Scientist: The target is an acyl carrier protein from Streptomyces.

Its sequence is: MASDREELLTQLTEFVQERLLSEPDPQGLAPDTPLLEWGILTSMNTAQLLTYIRDELGTNIPPTELTGTNFQNLDSITDLVLTLR

The starting antibody Fv, with heavy (HC) and light (LC) chains each numbered sequentially, is: VH: DVQLQESGPSLVKPSQTLSLTCSVTGDSITSDVWSWIRKFPGNRLEYMGYVRPGGNTVYNPSLKSRISITRDTSKNQYYLDLNSVTTEDTATYYCANLVSDYWGQGTLVTVSA VL: DIVLTQSPATLSVTPGNSVSLSCRASQSIIDLLHWYQQKSHESPRLLIKYASELLSGIPSRFSGSGSGTDFTLSINSVETEDFGMYFCQQTDSVIRTFGGGTKLEIK

Colleague: Every structure and binding outcome here is predicted, and none is measured.

Scientist: What verdict would you give HC G54T for binding the target?

Colleague: Neutral; predicted binding is flat. HC Gly54 only grazes the target's Asp25 and Pro26, and threonine grazes just Asp25. Elsewhere, LC Arg96 stops packing against target Glu37, at no evident cost. The starting sequence remains the working design.

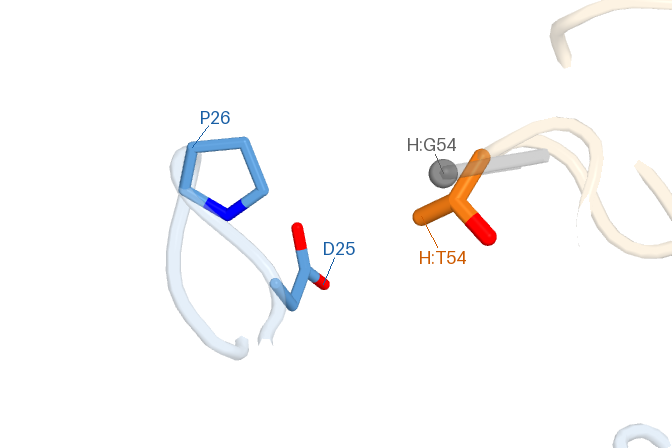
HC G54T near Asp25 and Pro26, with the old side chain gray, the new one orange and target residues blue. Dashes in these pictures mark polar contacts in a single prediction; the text follows the consensus of the predictions, so the two can differ.

Scientist: Would ordering LC D92Q give me a better binder than I have now?

Colleague: No, a worse one is predicted. LC Asp92, in CDR-L3, packs against target Ser43 and hydrogen-bonds to it through both backbone and side chain. Glutamine keeps the packing and backbone bond but loses the other, perhaps because it is longer and uncharged. LC Leu32 and Tyr50 also come off target Leu36, and Tyr50 loses its bond to Glu37. Aspartate stays.

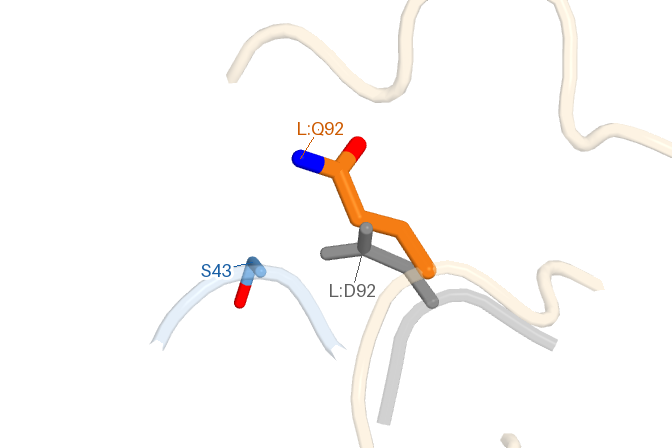
LC D92Q beside target Ser43.

Scientist: Do HC P53L, LC I30V and LC Y50I together give better affinity than the working design has?

Colleague: No, far poorer predicted affinity. HC Pro53 rests on target Trp38 and LC Ile30 on Leu66, while LC Tyr50 covers Leu36, Gly68 and Thr69 and bonds to Glu37. The variant has no reliable placement on the target, so I cannot single out a cause. All three are dropped.

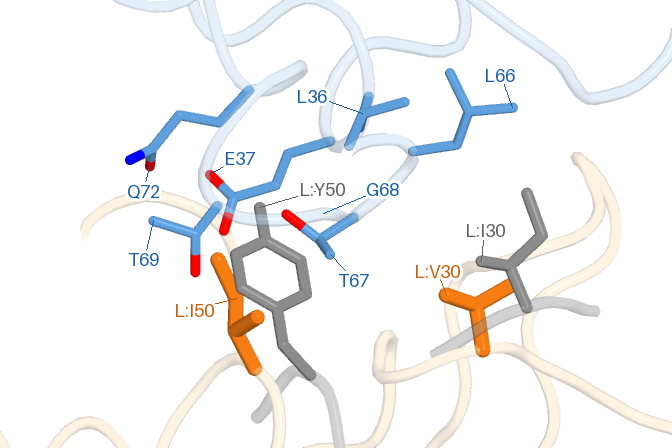
LC Y50I and I30V, with target residues including Leu36, Glu37, Leu66 and Gly68.

Scientist: Does combining HC S31R, LC Y50W and LC V94A hurt binding?

Colleague: No, it is predicted to help, and this becomes the working design. HC Arg31 merely brushes target Trp38, as serine does. LC Trp50 packs only on Gly68, giving up tyrosine's other contacts, and LC Ala94 retreats from Thr42. HC Arg52 loses its bond to the Trp38 backbone, and LC Arg96 its packing on Glu37. However, LC Lys49, in the framework, gains a salt bridge to Glu37. That charge pairing may outweigh the losses, though no single replacement can take the credit.

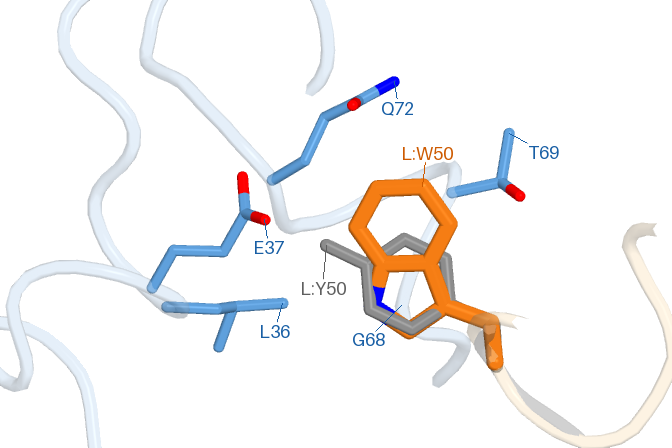
LC Y50W, with target Leu36, Glu37, Gly68, Thr69 and Gln72.

Scientist: How does LC Q27R look for binding?

Colleague: Unremarkable, with predicted binding unchanged. LC Gln27, in CDR-L1, hardly reaches target Ser43, whereas arginine hydrogen-bonds to it. An exposed bond may gain little over bonding to water. The working design keeps glutamine.

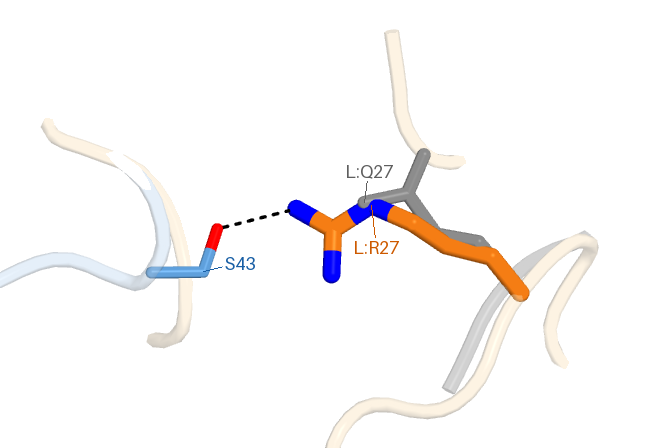
LC Q27R beside target Ser43.

Scientist: Might the variant with HC T30Q, Y50N and R52W be expected to bind more poorly?

Colleague: Yes, poorer binding is expected. HC position 30 stays at the fringe of target Gln27. HC Trp52 packs on Trp38 and Ile40, which arginine only skims. But HC Tyr50 both packs on Trp38 and bonds to its backbone, and asparagine does neither. LC Ile30 also leaves target Leu66. Losing tyrosine is a plausible cause, but the trial does not isolate it. None is kept.

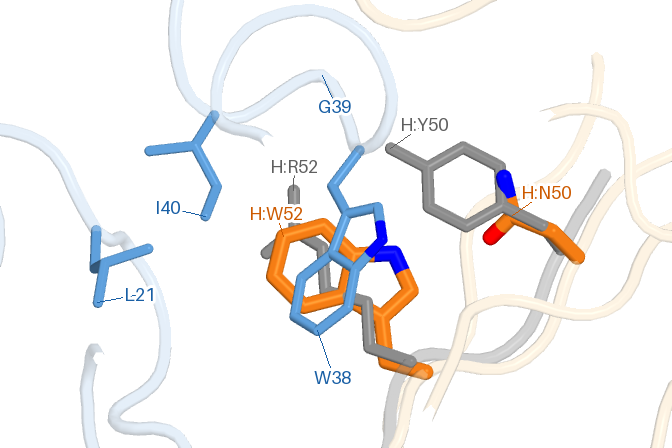
HC R52W and Y50N, with target Leu21, Trp38, Gly39 and Ile40.

Scientist: What is your verdict on HC R31M, HC Y50V and LC W50H together?

Colleague: Very unfavourable; predicted binding falls sharply. HC Met31 packs on target Gln27, and LC His50 still sits on Gly68. New hydrogen bonds link HC Arg52, LC Glu53 and LC Arg96 to the target. Yet HC Val50 loses tyrosine's hold on Trp38, and HC Asp32 loses its bond to that residue too. This suggests that scattered gains cannot make up for a looser grip on Trp38. The working design stands.

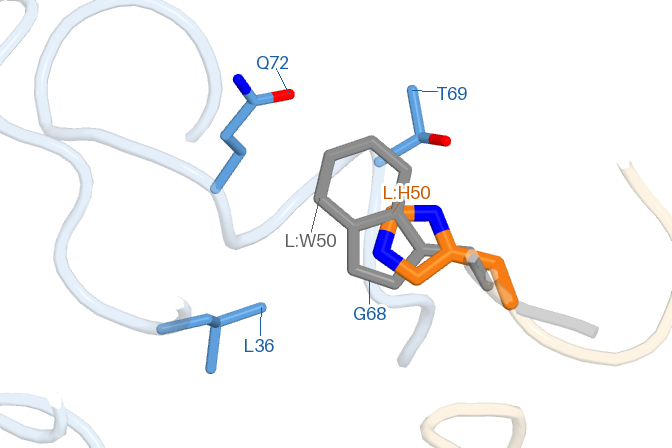
LC W50H, with target Leu36, Gly68, Thr69 and Gln72.

Scientist: Would ordering HC R52H get me a better binder?

Colleague: No, an equivalent one is predicted. HC Arg52, in CDR-H2, only skims target Leu21, Trp38, Gly39 and Ile40. Histidine packs on Trp38 and bonds to its backbone, but those closer contacts bring no clear benefit, so it is not adopted.

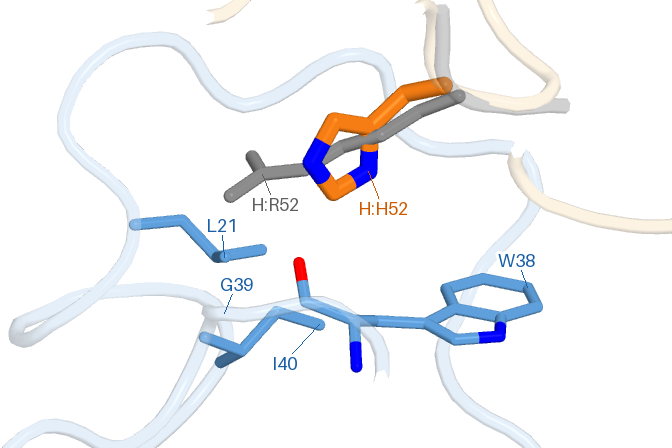
HC R52H, with target Leu21, Trp38, Gly39 and Ile40.

Scientist: Do HC R52Y, LC W50K and LC R96L together improve on the working design's affinity?

Colleague: No, predicted affinity is much poorer, and the model cannot settle on a bound arrangement. Lysine removes the LC ring lying on target Gly68, and leucine's side chain cannot supply LC Arg96's hydrogen bond to the Glu37 backbone. Either could matter, and HC Tyr52 cannot be judged separately. The set is dropped.

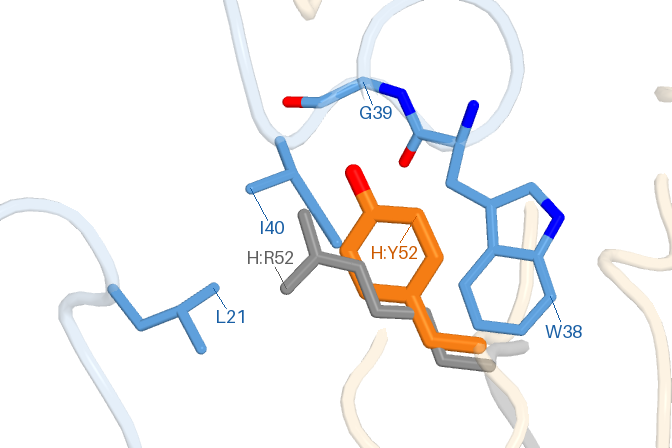
HC R52Y laid onto the earlier design's pose, with target Leu21, Trp38, Gly39 and Ile40.

Scientist: Does LC E53K hurt binding?

Colleague: No, predicted binding is essentially unchanged. LC Glu53, in CDR-L2, has only a glancing contact with target Thr69, and lysine has no lasting one. The position seems too peripheral for charge reversal to matter. Glutamate stays.

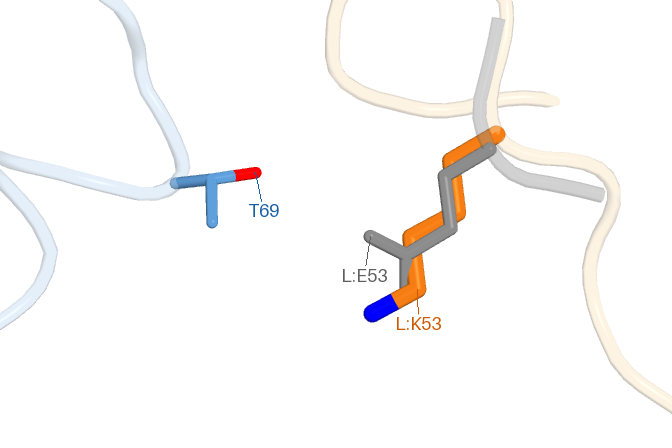
LC E53K near target Thr69.

Scientist: How do HC Y50S, LC E53D and LC D92Y look together?

Colleague: Very poor; predicted binding deteriorates greatly, with no dependable docking. Serine removes the HC ring against target Trp38, while tyrosine puts a bulky ring where LC Asp92 bonds to Ser43. I suspect those two more than the shortening of peripheral LC Glu53, but their effects cannot be separated. None carries forward.

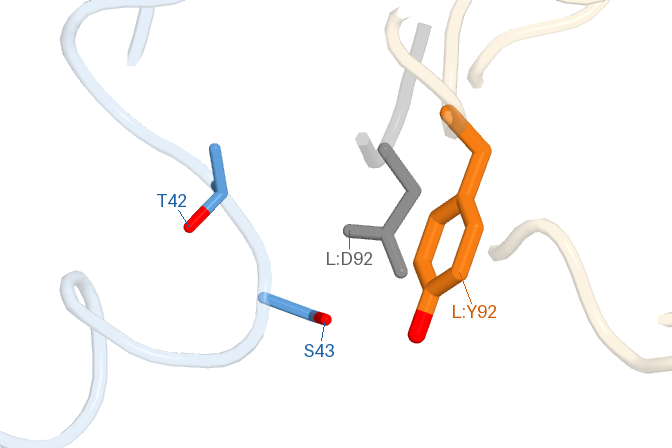
LC D92Y, with target Thr42 and Ser43.

Scientist: Might LC I30S, K49Q and R96K together be expected to weaken binding?

Colleague: Yes, much poorer binding is expected. LC Ser30 trades isoleucine's packing on target Leu66 for a bond to its backbone. LC Gln49, being neutral, loses the salt bridge to Glu37. LC Lys96 packs on Glu37 and bonds to the backbone of Leu36 instead of Glu37, while HC Arg52 regains its Trp38 backbone bond. The new bonds probably cannot replace the lost charge pair and hydrophobic contact. The working design is unchanged.

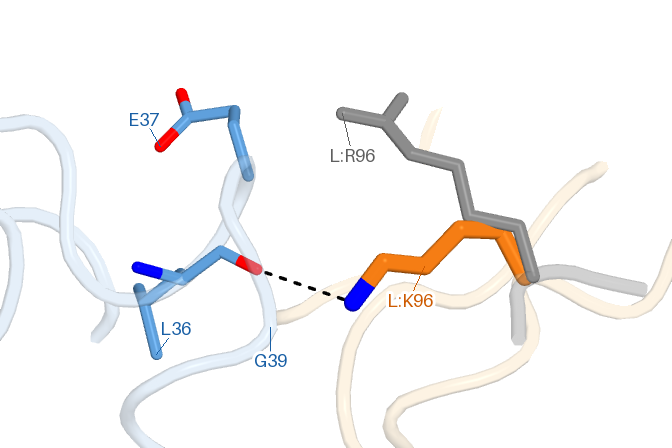
LC R96K, with target Leu36, Glu37 and Gly39.

Scientist: What verdict would you give HC R52F?

Colleague: Favourable; predicted binding goes up, and this becomes the working design. Where arginine makes only light contact, phenylalanine packs on target Trp38 and Ile40. A nonpolar ring probably suits these hydrophobic side chains, and histidine, smaller and more polar, does not pack on Ile40. Tryptophan reaches both, but it and tyrosine appear only alongside other replacements, which may mask any benefit.

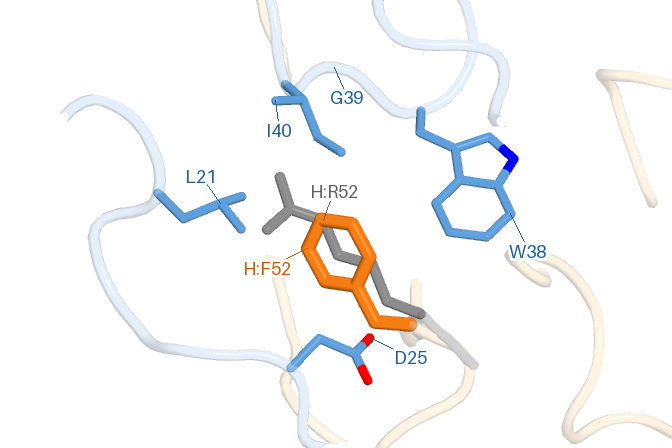
HC R52F, with target Leu21, Asp25, Trp38, Gly39 and Ile40.

Scientist: Would ordering HC V33P with LC W50Y and L55E give me a better binder?

Colleague: No, a far worse one is predicted, without a trustworthy bound structure. In the working design, HC Val33 packs on target Trp38, LC Trp50 now spans Leu36, Glu37 and Gly68, and LC Leu55 has no stable contact. Tyrosine at LC 50 is compatible with the starting complex, so suspicion falls more on the other two. All are dropped.

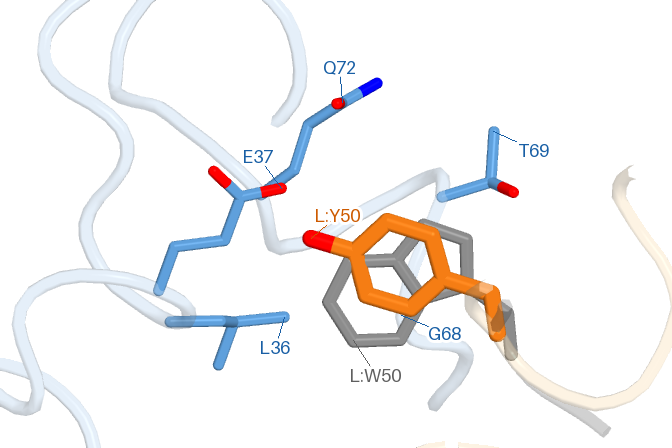
LC W50Y, with target Leu36, Glu37, Gly68, Thr69 and Gln72.

Scientist: Does HC V33P alone give better affinity than the working design has?

Colleague: No, far poorer predicted affinity, and again no convincing complex emerges. Proline lacks a backbone NH and restricts the chain, so it may distort CDR-H1 where valine meets target Trp38 and neighbouring HC Asp32 bonds to it. This replacement could by itself account for the previous result. Valine stays.

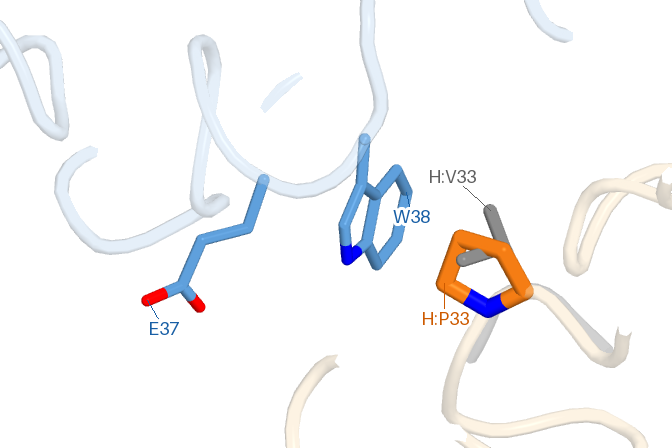
HC V33P, with target Glu37 and Trp38.

Scientist: Which design comes out best overall?

Colleague: The one carrying HC S31R and R52F with LC Y50W and V94A. It is predicted to bind far better than the start, with moderate confidence in the modelled interface.

Its sequence is: VH: DVQLQESGPSLVKPSQTLSLTCSVTGDSITRDVWSWIRKFPGNRLEYMGYVFPGGNTVYNPSLKSRISITRDTSKNQYYLDLNSVTTEDTATYYCANLVSDYWGQGTLVTVSA VL: DIVLTQSPATLSVTPGNSVSLSCRASQSIIDLLHWYQQKSHESPRLLIKWASELLSGIPSRFSGSGSGTDFTLSINSVETEDFGMYFCQQTDSAIRTFGGGTKLEIK

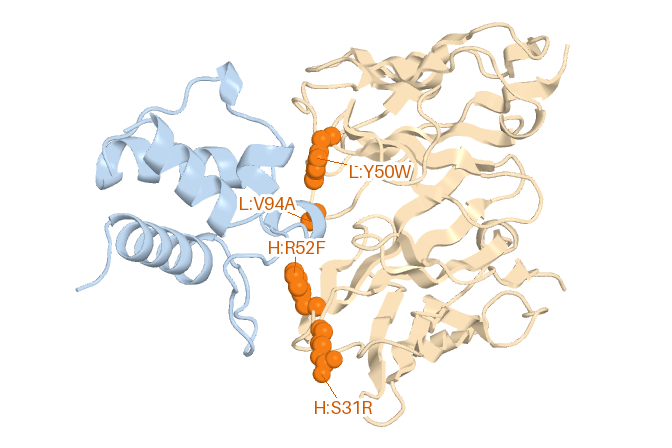
The whole final complex, with the target pale blue, the binder pale orange and side chains that differ from the start as orange spheres.

Scientist: What does this target want from a binder?

Colleague: The predictions favour surrounding target Trp38 with hydrophobic and aromatic side chains: HC Val33, Tyr50, Pro53 and Phe52, the last also reaching Ile40. HC Asp32 adds a hydrogen bond to Trp38. At target Glu37 they favour positive partners, with LC Lys49 forming a salt bridge and LC Arg96 bonding to the backbone. The short, acidic LC Asp92 suits Ser43, hydrophobic LC Ile30 suits Leu66, and an aromatic ring at LC 50 covers Leu36 and Gly68.

The clearest single-replacement evidence favours phenylalanine at HC 52 and argues against proline at HC 33 and glutamine at LC 92. Shrinking HC Tyr50 or removing the positive charges near Glu37 also looks risky, though that rests on combined replacements. The changes tried at HC 54, LC 27 and LC 53 make little difference, and extra hydrogen bonds alone do not ensure better predicted binding.